A loop proline offered a nonpolar ring amid the many lysines and arginines of the site on the target, a GINS subunit domain-containing protein from Methanosarcinaceae. Every structure and binding effect described here was predicted by computation, and nothing was measured.

Target sequence: MLNTDRTELKNKLREERNPSINKISSDFYKRVQDYIIELENEIKNINNPRSVESKMLEDELESAIIDVENIFIYRIKKITTYARSHAFSKNPSKNDLDKLLPEERKVYDSILSAIHTSHKELIEPIINPEIRDKSSNQTENTDTESSEPEHPIEEVEDSQETTATPSNSDTEKSRKSEIDKNESKTSSNSKNDINEEYVVVRALKDIPTFKAVDNRNYKLNSEDVVVLPAPNANGLVKRNAAQLIKIN

Starting minibinder, 69 residues: SDIEEQLEWMEYQLEVYEEILEKMEEKLEKMKGLDSQERKAYEKKFDDFFDFAQDRYIEYLEKLDEYNQ

A model of the two together, with the target as the first chain:
């Protein structure tokens, strides 16, 4: 029934707002499409478009479209992060890739391929003298067919050259995320701030290095007294790995 | 076993981060109809923390692959 599809959609959105990639049924988007079509038909069949019933269906339709688009966006966000991370990893994890739809896997593969191509063109000549020498000397071992395919095909795609895009701005975006540190912790004491509160704990075990919510690395040896962000400290206490130190 | 212990601690930290995300999402839900500027600021905080948590999850998956080798 329609209410079941709405509930499923909201539950899936909540699930996708988790950092892990979750399995999604291969027919999920088709079922959402069918649900939306049915809502549209119900709205068309209402005689009075100003009725409360019509308004409620219109709100439900708008909500469904927003929710499914957000599900897609969050999944793409995770896929983009995976591809970026895997492009630079020597042993990229293959976990979670089997949870992608074929259409999503195409996005992952395309991003990974584009990053590798750009790295080959921009970075390898800097770090590998052998490539510089071949580039400089032309390919004297021409039977290696090292260069021919890469040139003519790429140029034929004049969409590239048309983009005398001012935007080298790709690089800006990357740097921009790094520069966000200026808001690093105003210690404003705003309630619900995830890294606002610190507490003192005594370690009960040796705890390997971990990155806490304040983006700092911590390593604890048994009996260490340390100041940690409250969420991380509470997690250690729940696991009997640390003990809160109270101040009277 | 060293890797096993490290994986266990990474799992504990991920649970903390997932709980934080749940609380932040609950707060965002309560902010429906509030000042859109305040809600947008909190949405940015959510997105920033989501990115942090996702980086920690990817690190865990890479360690898990190392262990399974």
């Amino acid at each position: 029934m329609l209410n079941t599809d709405r509930t499923e959609l909201k539950n899936k959105l909540r699930e996708e707002r988790n950092p892990s990639i979750n399995k999604i049924s291969s027919d999920f988007y088709k079922r959402v499409q069918d649900y939306i079509i049915e809502l549209e038909n119900e709205i068309k069949n209402i005689n009075n478009p100003r009725s409360v019933e019509s308004k409620m269906l219109e709100d439900e339709l708008e909500s469904a479209i927003i929710d499914v688009e957000n599900i897609f966006i969050y999944r793409i966000k995770k896929i983009t992060t995976y591809a970026r991370s895997h492009a630079f990893s020597k042993n990229p994890s293959k976990n979670d890739l089997d949870k992608l739809l074929p259409e999503e896997r195409k996005v992952y593969d395309s991003i990974l391929s584009a990053i590798h191509t750009s790295h080959k063109e921009l970075i390898e000549p800097i770090i590998n003298p052998e490539i510089r020498d071949k580039s400089s000397n032309q390919t004297e071992n021409t039977d290696t067919e090292s260069s021919e395919p890469e040139h003519p095909i790429e140029e034929v795609e004049d969409s590239q050259e048309t983009t005398a895009t001012p935007s080298n701005s790709d690089t800006e975006k990357s740097r921009k995320s790094e520069i966000d540190k200026n808001e690093s912790k105003t210690s404003s004491n705003s309630k619900n701030d995830i890294n606002e509160e610190y507490v003192v704990v005594r370690a009960l075990k040796d705890i390997p290095t971990f990155k806490a919510v304040d983006n700092r690395n911590y390593k604890l040896n048994s009996e260490d007294v340390v100041v940690l962000p409250a969420p991380n400290a509470n997690g250690l206490v729940k696991r009997n790995a640390a003990q809160l130190i109270k101040i009277n | 076993s060293d890797i096993e212990e490290q994986l266990e601690w990474m799992e504990y930290q991920l649970e903390v981060y997932e709980e934080i995300l749940e609380k932040m999402e609950e707060k965002l839900e309560k902010m429906k109809g509030l000042d859109s500027q305040e809600r947008k600021a909190y949405e940015k905080k959510f997105d920033d923390f989501f990115d942090f948590a996702q980086d920690r999850y990817i690190e865990y998956l890479e360690k898990l692959d190392e262990y399974n080798q």

That proline, target P19, met F50, A53 and Y57 on the binder's second helix, which also ran along target Y74 through S85. The binder's first helix reached target I207, F210 and P231 through R239. Each design was built on the best so far, the incumbent, and compared with it.

The first design was D51R/I58A. Binder D51 had formed a salt bridge with target K77, and I58 had rested against target T81, Y82 and S85. The pair ranked level with the incumbent and was not kept. R51 found no stable partner, A58 only grazed target S85, and binder Y57 lost its hydrogen bond to target D96. A new hydrogen bond from binder Q69 to target N91 may have offset these losses.

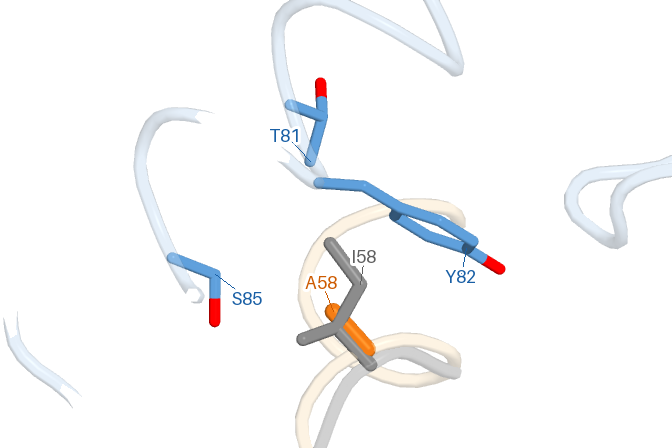
Binder I58A beside target T81, Y82 and S85, with the old side chain gray, the new one orange and target residues blue. The close-ups each come from a single predicted structure, whose polar contacts are dashed; the discussion ignores those that don't recur across predictions.

L64Q altered a leucine late in the second helix that only brushed target N95. It was computed to be neutral. Glutamine brushed the same residue, suggesting that this peripheral position cared little about polarity.

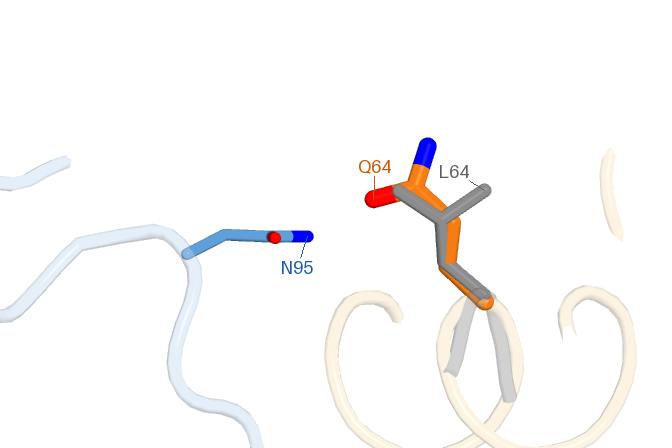
Binder L64Q near target N95.

Y12Q replaced a first-helix tyrosine that lay against target R239. The ranking did not move. Glutamine kept that contact and added a hydrogen bond to the backbone of target G235, so the aromatic ring appeared dispensable.

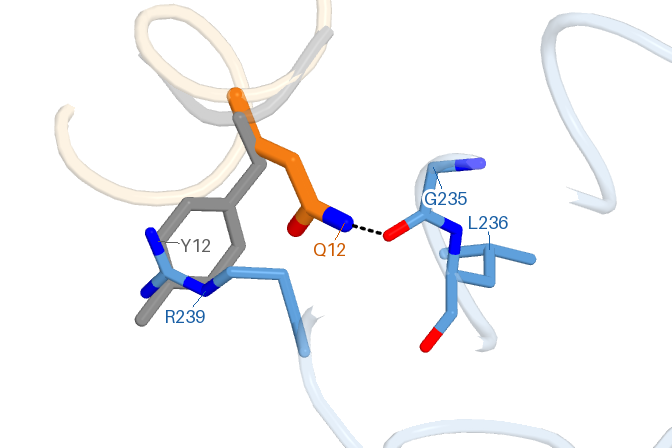
Binder Y12Q with target G235, L236 and R239.

In W9I/Y42Q, the tryptophan had covered target I207, P208, L236 and A241, while the tyrosine had no lasting target contact. The design performed like the incumbent in silico and was set aside. I9 still reached target I207 and L236, and Q42 stayed off the interface. A smaller hydrophobic side chain seemed adequate for this patch.

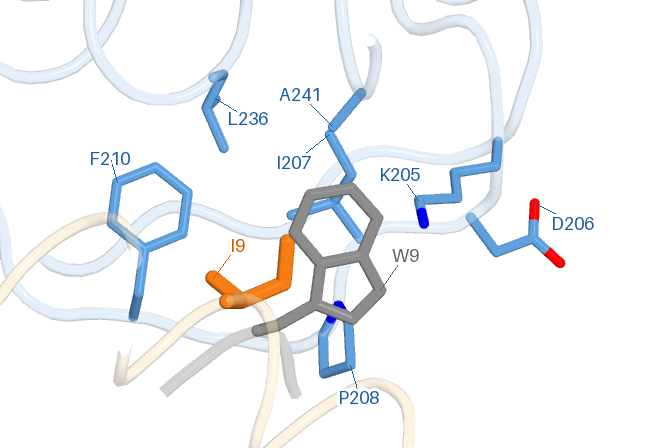
Binder W9I with target I207, P208, L236, A241 and their neighbors.

F50I/I58F/D65W changed the second helix in three places. Binder F50 had sat among target R17, N18, P19, Y74, K77 and K78, I58 against target T81, Y82 and S85, and D65 had hydrogen-bonded to target S93, N95 and the K94 backbone. The combination was computed to be unfavorable. No reliable bound arrangement emerged, so new contacts could not be read. Losing the enclosed ring or the polar contacts of D65 could each have contributed.

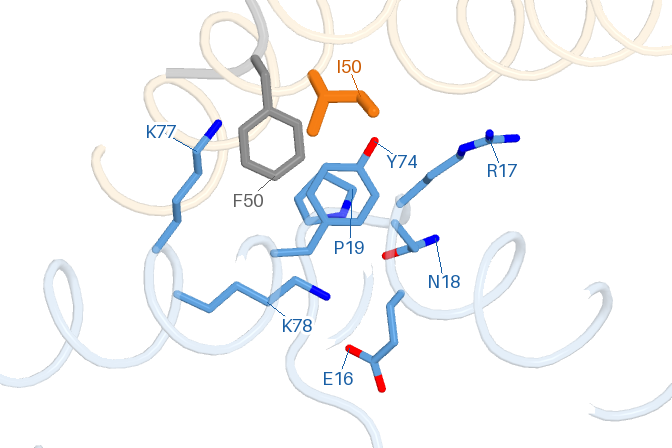
Binder F50I with target R17, N18, P19, Y74, K77 and K78.

I58F was then tried alone, at the isoleucine facing target T81, Y82 and S85. It ranked alongside the incumbent. The ring retained T81 and Y82, so the position evidently had room for it. The previous setback therefore probably involved F50I, D65W or an interaction among the mutations.

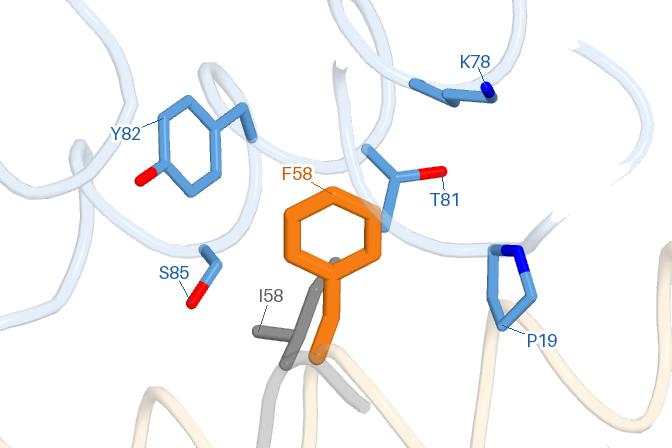
Binder I58F with target T81, Y82, S85 and nearby residues.

E62A shortened a glutamate that skimmed target S85, S89 and S93. Its computed effect was negligible. Alanine made no consistent contact, and binder I58 slipped off target S85, but these marginal interactions apparently counted for little.

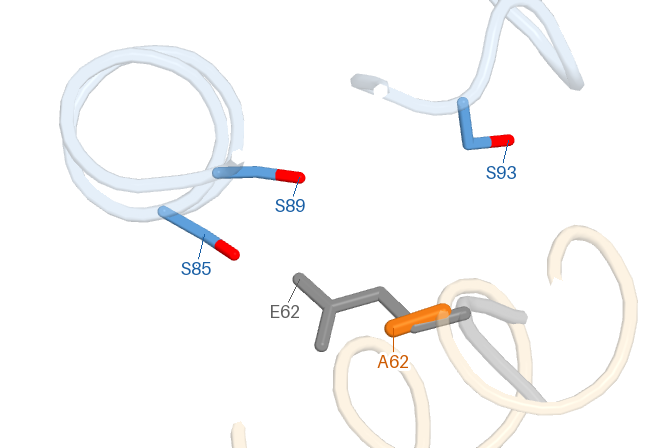
Binder E62A near target S85, S89 and S93.

Q54L replaced a second-helix glutamine that lay against target K78 and T81, hydrogen-bonding to the K78 backbone and to T81. It outperformed the starting design in silico and became the incumbent. Leucine gave up both hydrogen bonds, stayed against K78 and T81, and reached target P19; binder E62 also gained a hydrogen bond to target S85. The proline ring, threonine methyl and lysine's carbon chain probably suited a nonpolar partner better than an amide, which must shed water to be buried.

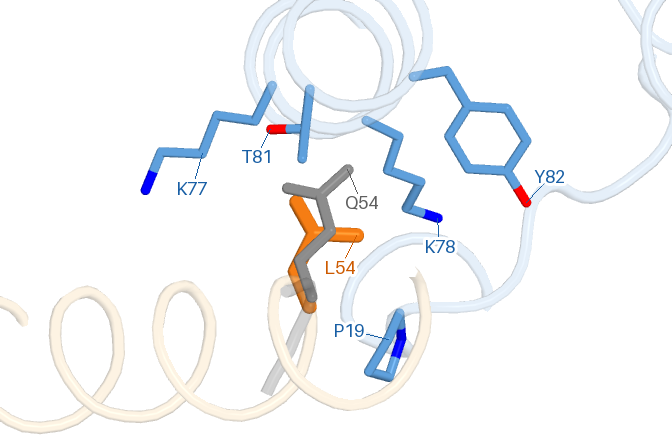
Binder Q54L among target P19, K77, K78, T81 and Y82.

Next came E19D/K45I/A53P. Binder E19 had been in slight contact with target K238, K45 had paired with target D193, and A53 had grazed target P19. This design ranked far lower, and no dependable pose was obtained. A proline in mid-helix removes a backbone hydrogen bond and tends to cause a kink, making A53P the likeliest cause, though it was not tested alone.

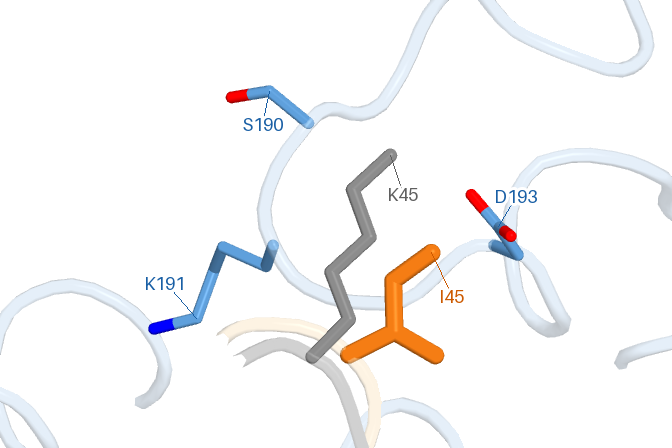
Binder K45I, overlaid on the earlier design's pose, near target S190, K191 and D193.

E15M removed a first-helix glutamate that formed a salt bridge with target R239. The design neither outperformed nor underperformed in silico. Methionine made no lasting contact, and the bridge from binder K45 to target D193 also disappeared. Neither ion pair seemed essential, perhaps because water competes well for such charges.

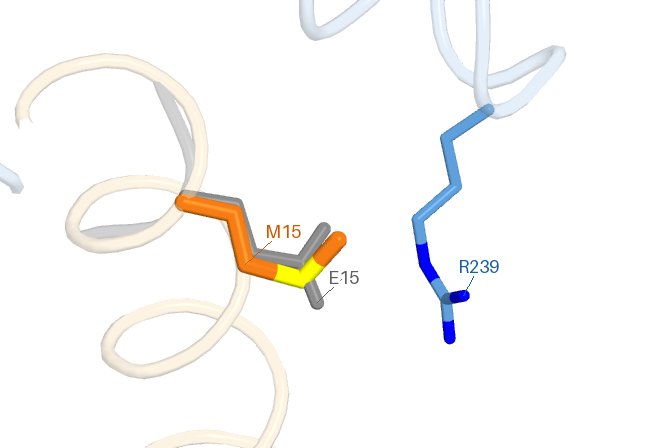
Binder E15M beside target R239.

In E18P/E62S/D65E, binder E18 had brushed target N18, E62 had hydrogen-bonded to target S85, and D65 had rested on target S93, bonding to its backbone. The design underperformed in silico. The pose shifted, S62 lost S85, and E65 only skimmed target N91 and S93. P18 still brushed target N18, but binder Q13 lost its bond to target N232 and Y17 left target V213. A proline distorting the first helix would fit, as would weakened anchoring of the second.

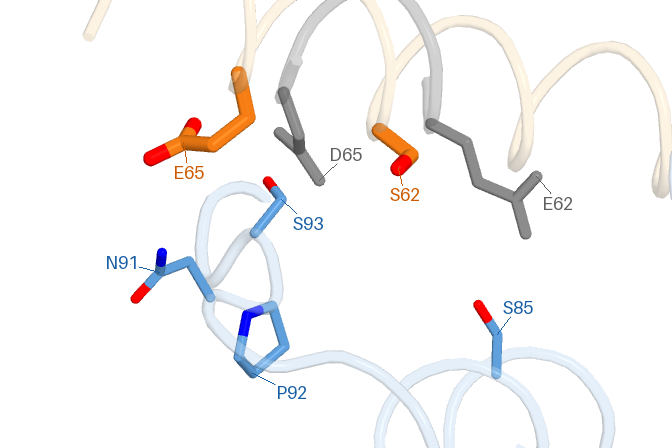
Binder D65E and E62S with target S85, N91, P92 and S93.

Q13E/K45A changed a glutamine that lay on target F210 and hydrogen-bonded to target N232, along with the lysine paired with target D193. The pair ranked lower. The binder moved, leaving E13 in faint contact with target T209 and F210 and A45 with no partner. Binder V16 also left target P231, and Y17 left target V213 and N232. Because the K45 bridge had lapsed harmlessly before, disruption around target N232 seemed the likelier cause, though neither mutation was isolated here.

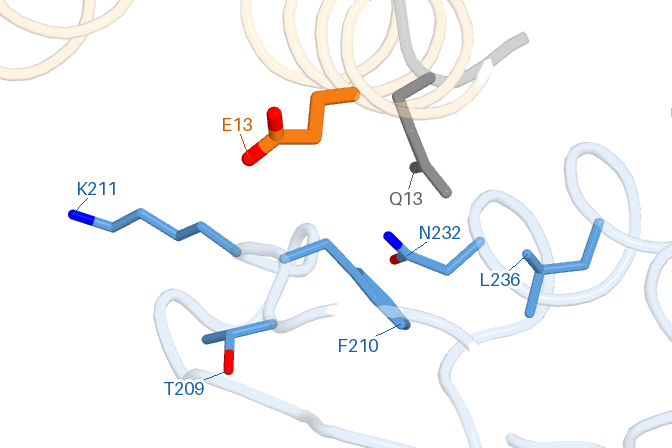
Binder Q13E with target T209, F210, K211, N232 and L236.

F50V/E62A targeted the phenylalanine nestled between target R17, N18, P19, Y74, K77 and K78, and the glutamate bonded to target S85. It was computed to be strongly unfavorable. Valine only just reached target R17 and Y74, and A62 had no stable contact. E62A had been neutral earlier, albeit before its S85 bond formed, so the vacated space around position 50 probably explained most of the drop.

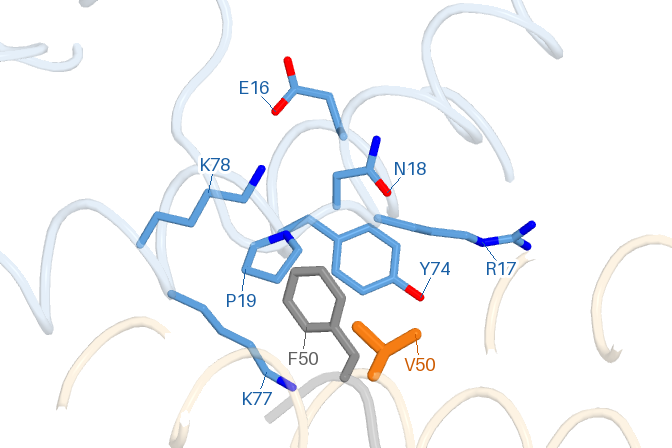
Binder F50V with target R17, N18, P19, Y74, K77 and K78.

D2E/E25S combined a mutation at an N-terminal aspartate that had no target partner with one at a glutamate that lay on target R14 and formed a salt bridge with target R17. The design ranked higher and took over as incumbent. E2 remained free, while S25 hydrogen-bonded to target R17. Binder L28 and E29 now engaged that arginine too, by packing and a salt bridge, and binder K32 paired with target D67. The shorter serine may have let the end of the helix settle closer, although a contribution from D2E could not be excluded.

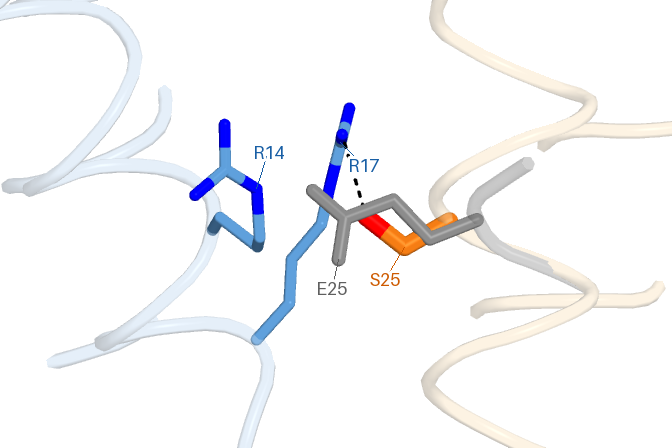
Binder E25S with target R14 and R17.

F50Y/F52L altered two second-helix rings: F50, in its hollow between the target's P19 loop and Y74 helix, and F52, against target K211 and A212. The design underperformed badly in silico. Y50 kept most of its neighbors and hydrogen-bonded to the backbone of target E16 and N18, but lost target K78. L52 only grazed target V213, and the pose shifted. The added hydroxyl may have displaced the binder, or leucine may have been too small for its patch; either way, new hydrogen bonds did not rescue the design.

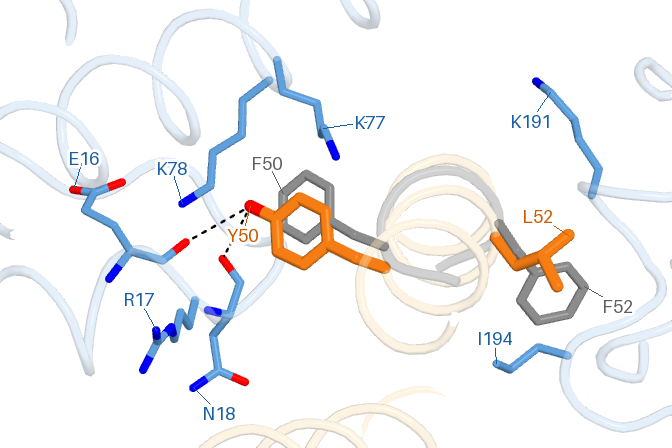
Binder F50Y and F52L with target E16, R17, N18, K77, K78, K191 and I194.

In E22N/F46L, the glutamate had leaned on target R14 and the phenylalanine on target R17 and Y74. The pair was computed to be favorable and was carried forward. N22 had no steady partner, and L46 kept only R17. Binder W9 gained target K205, but the recently acquired contacts of binder L28, E29 and K32 disappeared. The contacts did not explain this gain.

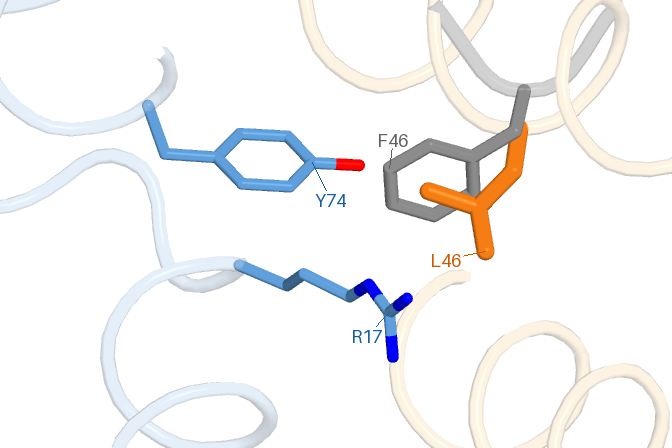
Binder F46L with target R17 and Y74.

Y12A/E26D/D55E followed. Binder Y12 had lain against target R239, E26 had no regular partner, and D55 had scarcely reached target R84. The design outperformed the incumbent in silico and replaced it. A12 sat against target G235 and R239, and binder E8 gained a backbone hydrogen bond with R239. D26 formed a salt bridge with target R14, as did E55 with target R84. Alanine may have allowed a closer approach while the acids better matched the distances to their arginines, but the credit could not be divided.

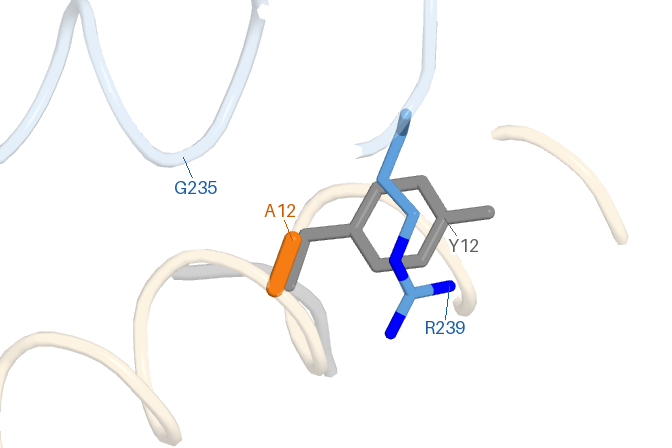
Binder Y12A against target G235 and R239.

Q13E was tried by itself, at a glutamine that still lay on target F210 but no longer bonded to target N232. It ranked about equal and was not adopted. E13 kept F210, and binder Y17 regained a hydrogen bond to the target K211 backbone, while binder E8 lost its bond to target R239. Glutamate was thus tolerable here, and the earlier decline may have depended on K45A or on the N232 bond present at that stage.

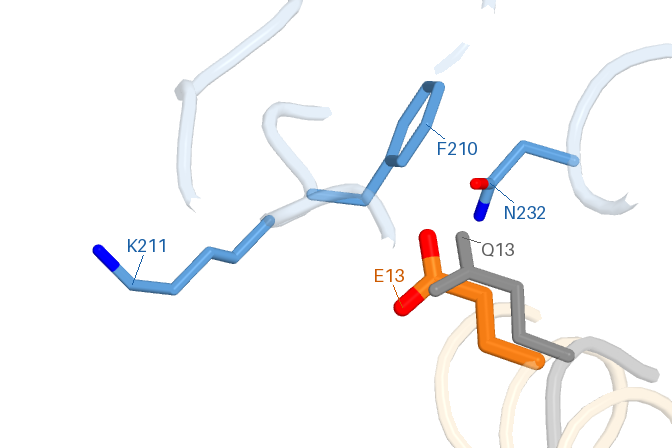
Binder Q13E with target F210, K211 and N232.

The best design overall carried D2E/Y12A/E22N/E25S/E26D/F46L/Q54L/D55E. It ranked far higher than the start, and its interface was predicted with confidence.

Final sequence: SEIEEQLEWMEAQLEVYEEILNKMSDKLEKMKGLDSQERKAYEKKLDDFFDFALERYIEYLEKLDEYNQ

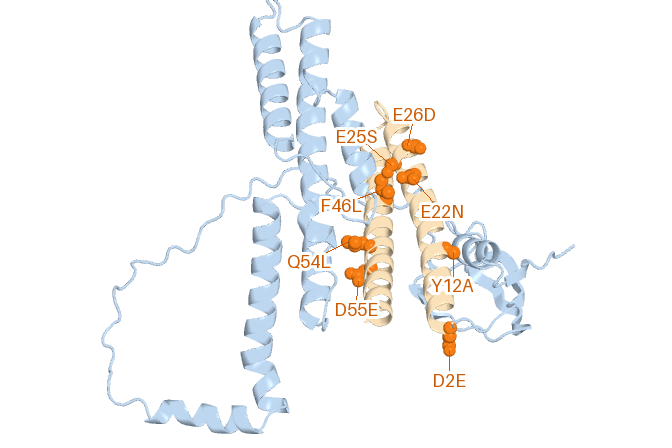
The final complex, with the target pale blue, the binder pale orange and side chains that differ from the start as orange spheres.

The predictions favored a nonpolar center around target P19: phenylalanine at binder position 50 and leucine at 54, with L21 and Y57 alongside. Q54L was the only gain traced to a single mutation. Every design that replaced F50 ranked lower, although each carried other mutations. Binder F49, F52 and Y17 supplied further aromatic contacts around target V213, while V16 and I20 covered target P231. Position 9 accepted a smaller hydrophobic residue, and position 58 a range of sizes.

Around that center, the favored design placed acids opposite the target's basic residues, with binder D26 at R14, E43 at R17, D51 at K77, E55 at R84 and E15 at R239. Individual bridges could be spared, as those from positions 15 and 51 showed. Smaller side chains at binder positions 12, 25 and 46 accompanied gains, and positions 62 and 64 appeared permissive. The predictions argued against shrinking F50 or giving it a hydroxyl, and against prolines within either helix. With less certainty, they favored leaving F52 in place and keeping D65 against target S93.